# A helical minibinder against a DUF3293 protein

A tryptophan set among arginines marks this site on a DUF3293 domain-containing protein from Acetobacteraceae. All structures and binding changes here were computed, not observed.

Target: MTRDAAYRRTLYRSGGVVVRVGWRSASAEAWMARHGAHEAWFLGAWNPFSRRMPPRWNEAAHRRLRRDVASLPASEAEGSLGRWSEDMLLLAARTATIRRLMRRYRQAAVVHVPRQRRARLLWQARPMRSWASKTFQRMGITAG

Starting binder: VPATEAEFDAAIARVFEALEARIDDEDELLDTVLDFVDVAERHWEDGGDLTPREWLERFLDAR

Here is the predicted structure of the unmutated complex.
């Protein structure tokens, strides 16, 4: 299964909010309305580079993410697929803030929920080569 | 021979444990582990043959 397909099958939740990539969400609309927001984001700090990290590292990263966004509307959230799950936040933030946090936590993509539109993926603007390749056979130079 | 995914995961865990013993500041610990993974991913992606332990030792020495 491709990484894009996995994201599209993942269920994103925060309290009563339920979101899937490619679908509109009335519960996310209500969350945004409650916070006066025109868009929302599901963003996590777990498993940078899509690498399995130690649980205590992931827990500490999530705590720091909460501090990073303490001045923003945020709710505890989860992304899950089958038995897999990750702690996340549902955030009201500007795109520039989200892109900075994605770089800080080496996240390949986040879920963007624009008001009155289908949820979509926002990919890292300058993807790191390591997340695009899980193989050690590839040799290449990526110039910015 | 490049490291397997299981070997890489195990190495990250060992690196984290070693750094936990040496770094008291949680934010510094988080960033140091991220930097290690970042460098190690590029090394193995580029076909390098240093083990994760060797990278940790070099990383700490360059501190």
């Amino acid at each position: 299964m491709t990484r894009d397909a996995a994201y599209r099958r993942t269920l994103y939740r925060s309290g009563g909010v339920v979101v899937r990539v490619g679908w509109r969400s009335a519960s996310a609309e209500a969350w945004m309305a409650r916070h006066g927001a025109h868009e929302a984001w599901f963003l996590g700090a777990w498993n940078p580079f899509s690498r399995r990290m130690p649980p205590r590292w992931n827990e500490a990263a999530h705590r720091r993410l909460r501090r990073d966004v303490a001045s923003l509307p945020a709710s505890e959230a989860e992304g899950s697929l089958g038995r897999w799950s990750e702690d996340m936040l549902l955030l009201a933030a500007r795109t520039a803030t989200i892109r900075r946090l994605m770089r800080r936590y080496r996240q390949a993509a986040v879920v963007h929920v624009p008001r009155q539109r289908r949820a979509r993926l926002l990919w890292q603007a300058r993807p790191m080569r390591s997340w695009a390749s899980k193989t050690f056979q590839r040799m290449g130079i990526t110039a910015g | 021979v490049p490291a397997t995914e299981a070997e890489f995961d195990a190495a990250i865990a060992r690196v984290f444990e070693a750094l936990e013993a040496r770094i008291d500041d949680e934010d510094e610990l988080l960033d140091t582990v991220l930097d290690f993974v970042d460098v190690a991913e590029r090394h193995w992606e580029d076909g390098g043959d240093l083990t994760p332990r060797e990278w940790l030792e070099r990383f700490l020495d360059a501190r």

Each step altered the three-helix binder's working design, the best so far, and was compared with it.

## Helix 2 and its neighbors

Step 1 combined Asp27Thr, Asp31Ala and Leu34His. The aspartates had paired with target Arg67 and Arg64, and the leucine had touched target Pro48, Trp57 and Arg106. The bottom line was far poorer predicted binding. No reliable pose emerged, perhaps because salt bridges and nonpolar packing were sacrificed together.

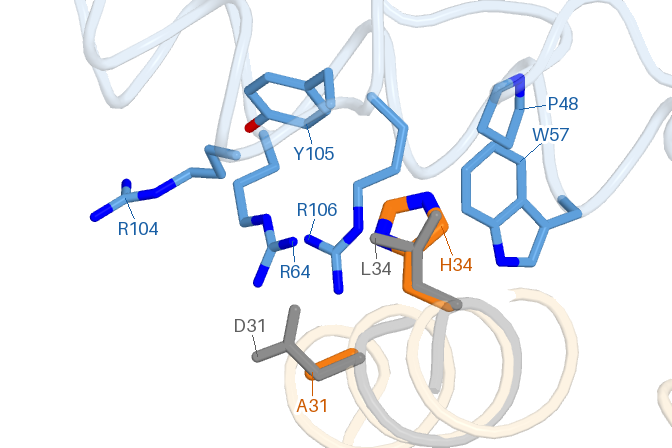
Leu34His and Asp31Ala overlaid on the earlier pose near target Trp57, Arg64 and Arg106, with old side chains gray, new ones orange and target residues blue. Each close-up shows one of several predicted models, with close polar atoms joined by dashes; only those that persist from model to model count as bonds in the text.

Step 2 tried Glu26Tyr, Leu30Met and Leu34Met. The glutamate had paired with target Arg63, and both leucines had met target Trp57. The variant's predicted affinity was similar. Tyr26 lost the salt bridge, but the methionines kept the leucines' contacts, suggesting that flexible hydrophobic replacements fit.

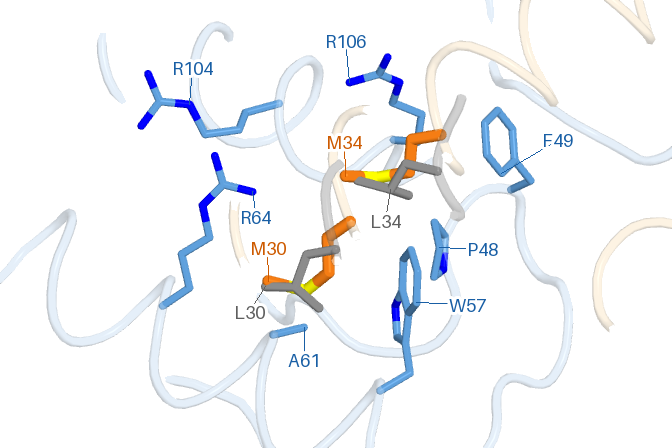
Leu34Met and Leu30Met beside target Pro48, Trp57 and Arg64.

Step 3 made Asp38Glu and Val39Ala. The aspartate had touched target Phe49 and paired with target Arg106; the valine had no lasting contact. The modelled effect on binding was favorable, and both were kept. The pose shifted, but these residues' contacts were unchanged and did not explain the gain.

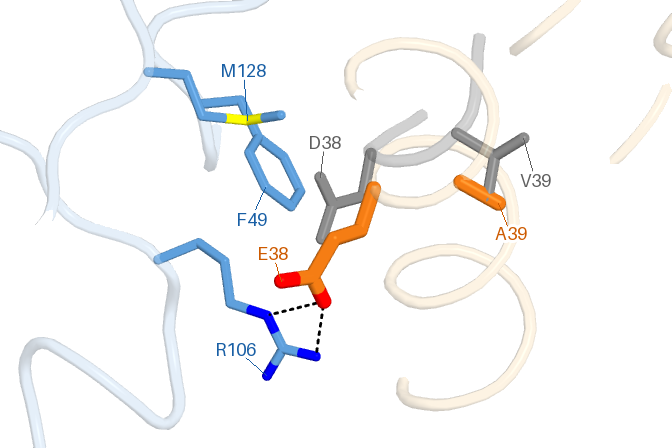
Asp38Glu and Val39Ala near target Phe49, Arg106 and Met128.

Step 4 introduced Ala13Asp, Leu34Trp and Arg42His. Ala13 and Arg42 had only grazed the target, while Leu34 lay against target Pro48, Trp57 and Arg106. Predicted binding improved, and all three were carried forward. In a shifted pose, Asp13 paired with target Arg52, and Trp34 exchanged target Trp57 for Arg51 and Met53. Either the added charge pair or the broad ring could have helped.

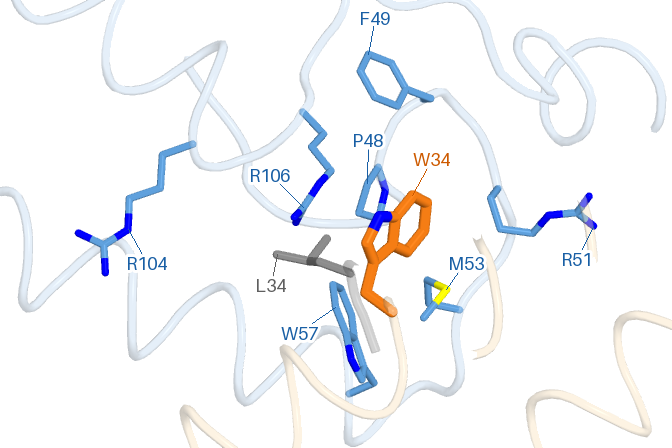
Leu34Trp among target Pro48, Arg51, Met53 and Arg106.

## The face around target Arg51 and Trp57

Step 5 combined Phe8Tyr, Ile12Met, Leu30Gln and Glu38Lys. Phe8 and Ile12 had touched target Arg51, Leu30 had covered target Trp57, Ala60, Ala61 and Arg64, and Glu38 had brushed target Arg106. The net result was much weaker predicted binding. Gln30 lost target Ala61 and Arg64, and Lys38 found no steady partner. Reduced nonpolar packing and a positive charge facing a basic surface were plausible causes.

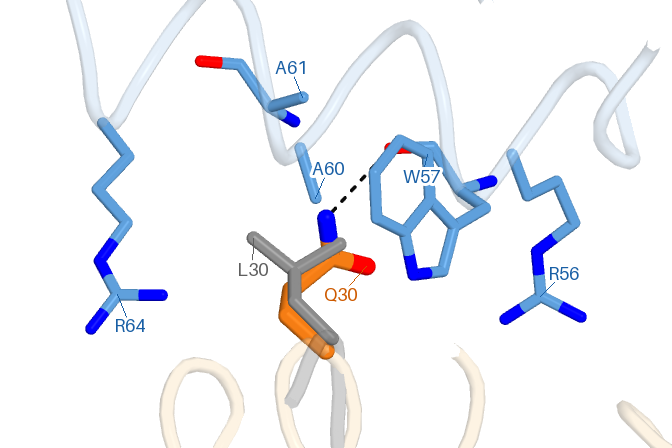
Leu30Gln beside target Trp57, Ala60, Ala61 and Arg64.

Step 6 made Phe16Tyr, Ala40Leu, Trp55Phe and Arg63Gln. Only Phe16 had held steady contacts, with target Pro54, Arg56 and Trp57. Computed affinity was higher, and all four joined the working design. Tyr16 preserved those contacts, while Phe55 reached target Phe136, Met139 and Ile141. This new hydrophobic patch may have contributed, though no substitution was tested alone.

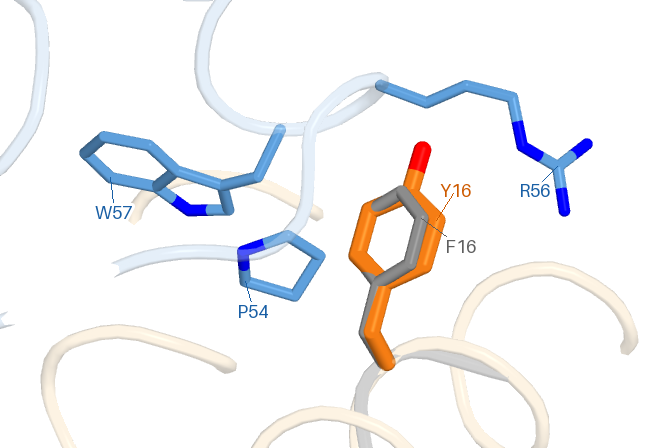
Phe16Tyr near target Pro54, Arg56 and Trp57, with the old binder overlaid on the new pose.

Step 7 tried Glu5Arg and Asp35Gly, replacing a salt-bridge partner of target Arg51 and a residue that skimmed target Thr135. The predicted effect was neutral. Arg5 sat near the like-charged target Arg51, so that salt bridge appeared dispensable.

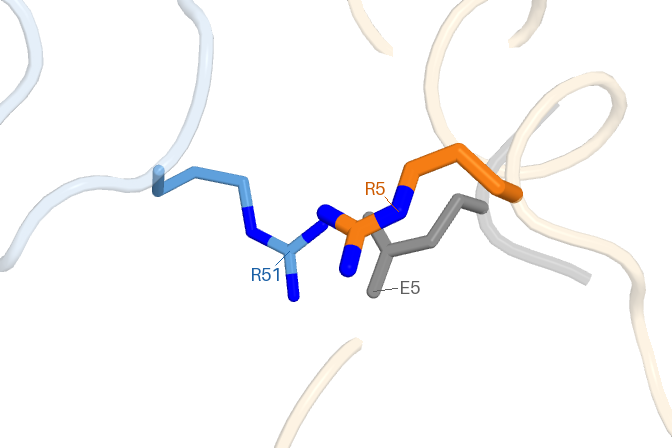
Glu5Arg beside target Arg51.

Step 8 introduced Val33His, Glu45Tyr and Ala62Ser. Val33 had touched target Trp57, Ala62 had touched target Met139, and Glu45 had no regular partner. Modelled binding stayed about level. His33 hydrogen-bonded to target Trp57, but lost packing by Ile12 and Leu30 may have offset this.

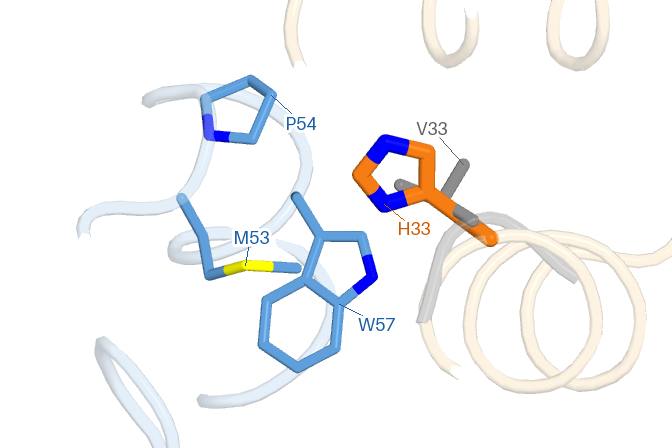
Val33His near target Met53, Pro54 and Trp57.

Step 9 combined Ile12Pro, Glu26Tyr and Glu38Ala. Ile12 had contacted target Arg51, Met53 and Pro54, Glu26 had bridged target Arg63 and Arg67, and Glu38 had made only glancing contacts. Overall, predicted binding was far poorer. Tyr26 lost both salt bridges, although it had been tolerated in step 2. Proline, which disrupts helical hydrogen bonding, was another likely liability.

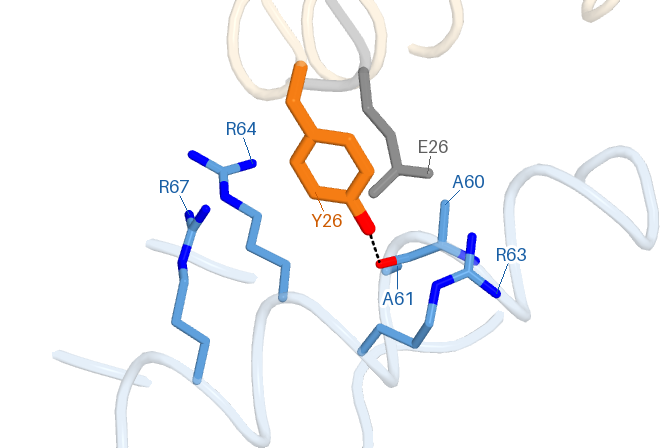
Glu26Tyr near target Ala60, Arg63 and Arg67.

Step 10 made Glu5Trp, Ile12Met and Glu41Arg. All three original residues had contacted target Arg51, and Glu41 had also paired with target Arg126. Computed affinity was lower. The pose moved, and Arg41 lay close to target Arg51, probably replacing attraction with repulsion.

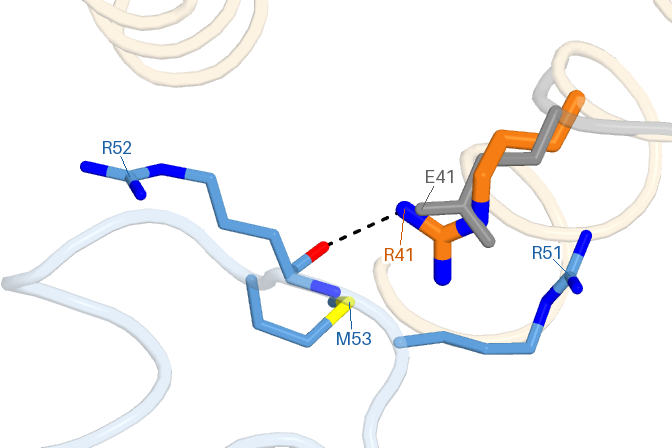
Glu41Arg near target Arg51, Arg52 and Met53, with the old binder overlaid on the new pose.

Step 11 tried Asp9Glu, Glu38Leu and Phe59Ile. Both acids had made marginal contacts, while Phe59 rested on target Thr135 and Met139. The modelled effect was detrimental. Glu9 paired with target Arg52 and Ile59 moved to target Phe136 and Ile141, but the shifted pose may have been a poorer fit overall.

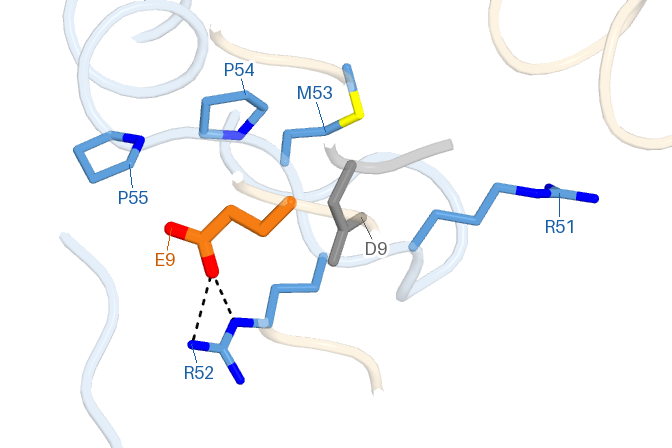
Asp9Glu near target Arg52 and Pro54.

Step 12 introduced Asp9His, Tyr16Gln, Leu30Thr and Trp34Glu. Asp9 had been peripheral, while the other three had covered target residues including Pro48, Pro54 and Trp57. Predicted binding deteriorated sharply. Gln16 kept only target Arg56, and Thr30 only target Trp57. Glu34 paired with target Arg106, apparently too little compensation for the lost packing.

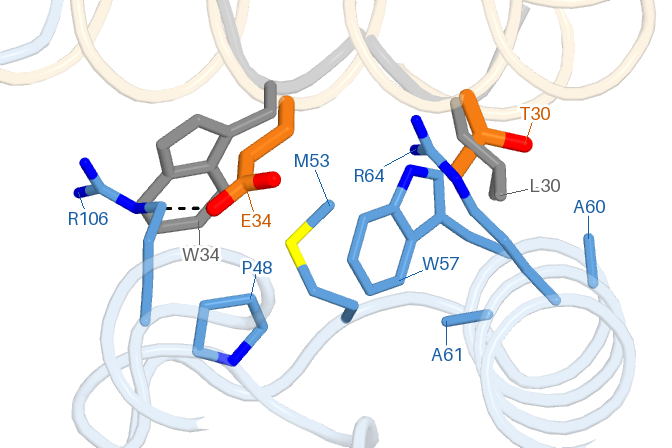
Trp34Glu and Leu30Thr near target Pro48, Trp57 and Arg106.

## The target's C-terminal patch and the rest of the site

Step 13 combined Asp35Glu, Trp44Asn and Asp46Leu. Asp35 had brushed target Thr135; the others had no stable contacts. On balance, predicted binding improved, and all three were retained. Glu35 hydrogen-bonded to target Thr135 and paired with target Arg138, plausibly through its longer reach. Glu41 and Glu45 also engaged target Arg129.

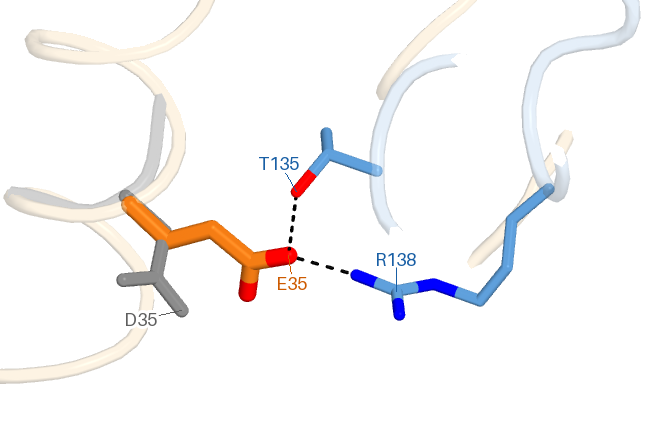
Asp35Glu beside target Thr135 and Arg138.

Step 14 made Ile12Asn, Glu20Asp, Val33Leu and Leu46Tyr. The original residues had respectively touched the target's Arg51 loop, paired with its Arg56, contacted its Trp57 and grazed its Phe136. Modelled affinity was much lower. Asn12 kept only target Pro54, while Asp20 held its salt bridge and Leu33 gained contacts. These changes did not clearly explain so large a drop.

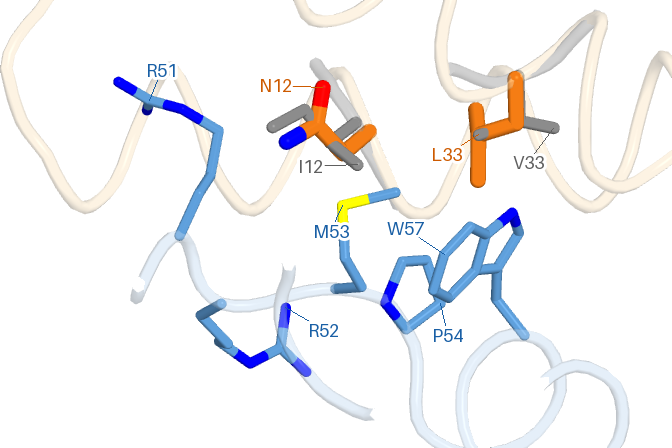
Ile12Asn and Val33Leu near target Met53, Pro54 and Trp57.

Step 15 tried Asp27Glu and Phe55Met. Asp27 had paired with target Arg64 and Arg67, and Phe55 had touched target Phe136, Met139 and Ile141. The computed effect was neutral. Both salt bridges survived and Met55 lost only target Phe136, suggesting that preserving charge and hydrophobicity sufficed.

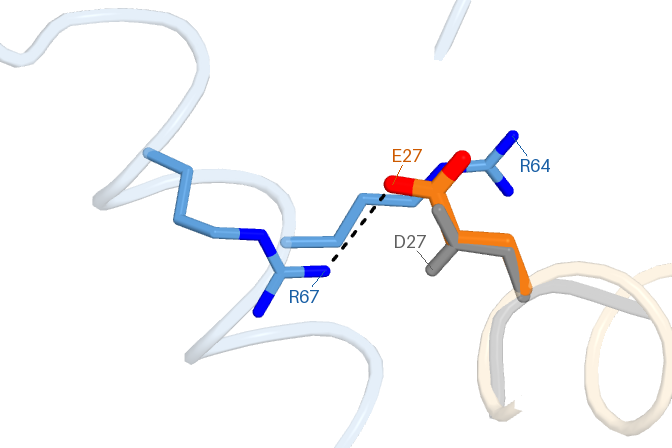
Asp27Glu beside target Arg64 and Arg67.

Step 16 introduced Asp13Tyr, Leu30Phe, Val37Ser and Glu41Gln. Asp13 had paired with target Arg52, and Glu41 with target Arg51, Arg126 and Arg129. Leu30 had lain against the target's Trp57 helix, and Val37 against its Arg51 and Met53. Predicted binding fell steeply. Those salt bridges vanished, Ser37 barely made contact, and Phe30 exchanged target Ala60 for Tyr105. Lost charge pairing and packing probably both mattered.

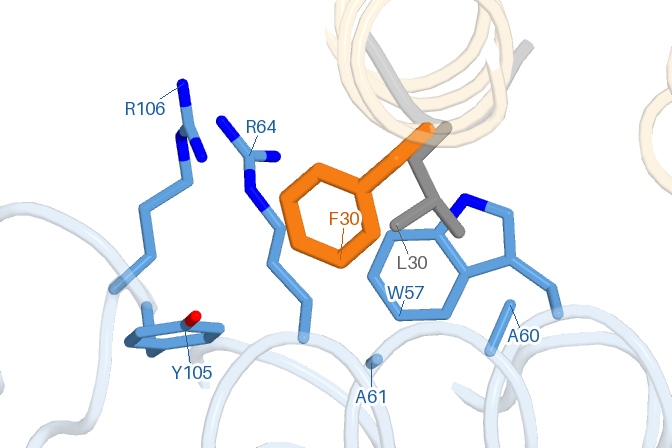
Leu30Phe among target Trp57, Ala61, Arg64 and Tyr105.

Step 17 combined Glu26Asp, Val37Leu and Glu38Lys. Glu26 had bridged target Arg63 and Arg67, Val37 had touched target Arg51 and Met53, and Glu38 had paired with target Arg126. The outcome was far poorer predicted binding. The shorter Asp26 lost target Arg67, Leu37 swapped target Arg51 for Phe49, and Lys38 approached target Arg106, probably meeting repulsion.

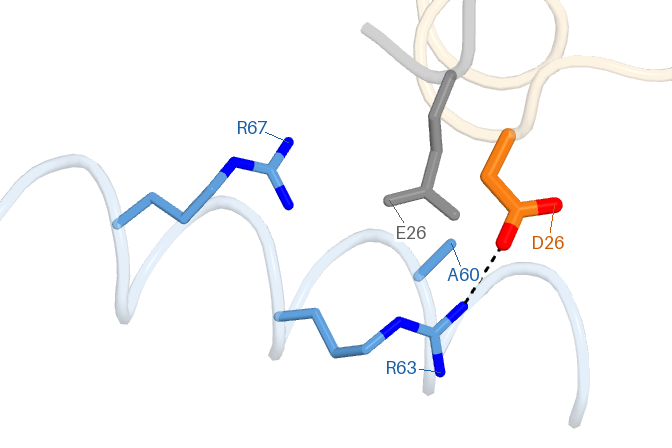
Glu26Asp near target Ala60, Arg63 and Arg67.

Step 18 made Glu35Ser, Ala39Val, His42Arg and Phe55Trp. The first two had contacted target Thr135, and the last two target Phe136. Computed affinity was lower. Ser35 and Trp55 lost steady contact, while Val39 and Arg42 met target Trp131 instead, suggesting a loosened hold on this patch.

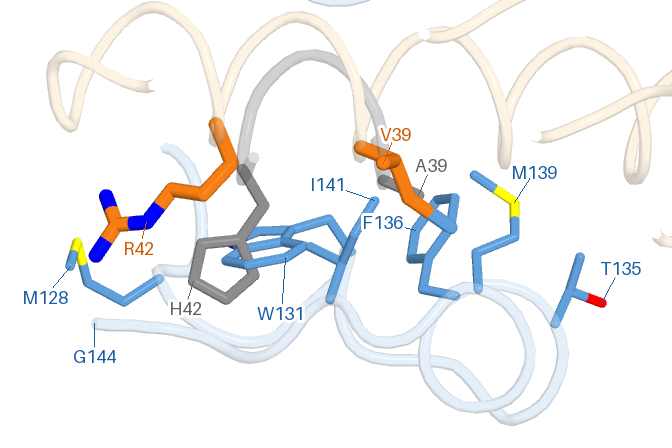
His42Arg and Ala39Val near target Trp131, Thr135 and Phe136.

Step 19 tried Ile12Thr, Ala39Ser and Arg58Leu. Ile12 had touched target Arg51, Met53 and Pro54, Ala39 had met target Thr135, and Arg58 had skimmed target Met139. The predicted effect was neutral. Ser39 hydrogen-bonded to target Ser133. Thr12 kept only target Pro54, so losing isoleucine's other contacts probably did not alone explain the earlier drops.

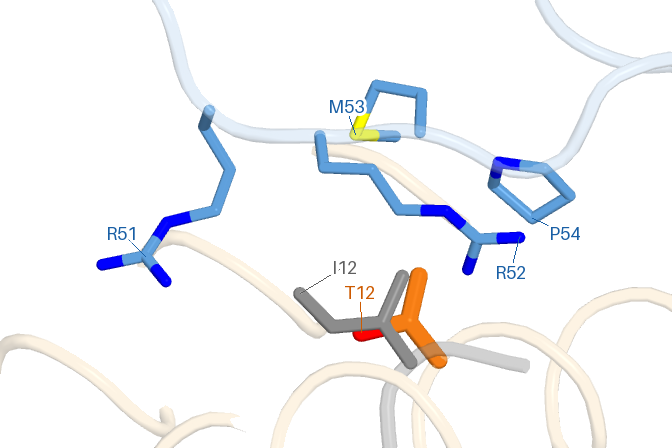
Ile12Thr near target Arg51, Met53 and Pro54.

## What the target favors

The best design came from step 13 and carried the substitutions of steps 3, 4, 6 and 13. Its interface was confidently modelled, and its predicted binding was far better than the starting binder's.

Final binder: VPATEAEFDAAIDRVYEALEARIDDEDELLDTVWEFVEALEHHNELGGDLTPREFLERFLDAQ

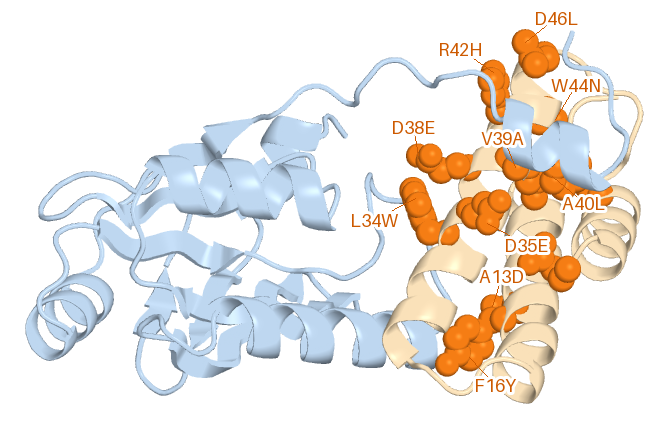
The final complex, with the target pale blue, the binder pale orange and side chains that differ from the start as orange spheres.

The predictions favored a hydrophobic core ringed by acids, though grouped substitutions left individual contributions uncertain. On the binder, that meant an aromatic at 16 and leucine or methionine at 30 against target Trp57, with tryptophan at 34 and valine at 37 against target Arg51 and Met53. Phenylalanine or methionine at 55 and phenylalanine at 59 covered the patch around target Met139.

Acids at binder positions 13, 20, 26, 27, 31, 35, 38 and 41 met the target's arginines, with glutamate's reach apparently useful at 35. Positions 5, 33 and 45 were more forgiving. The predictions argued against sets that put positive charge at 38 or 41, polar side chains at 30 or 34, or proline in helix 1.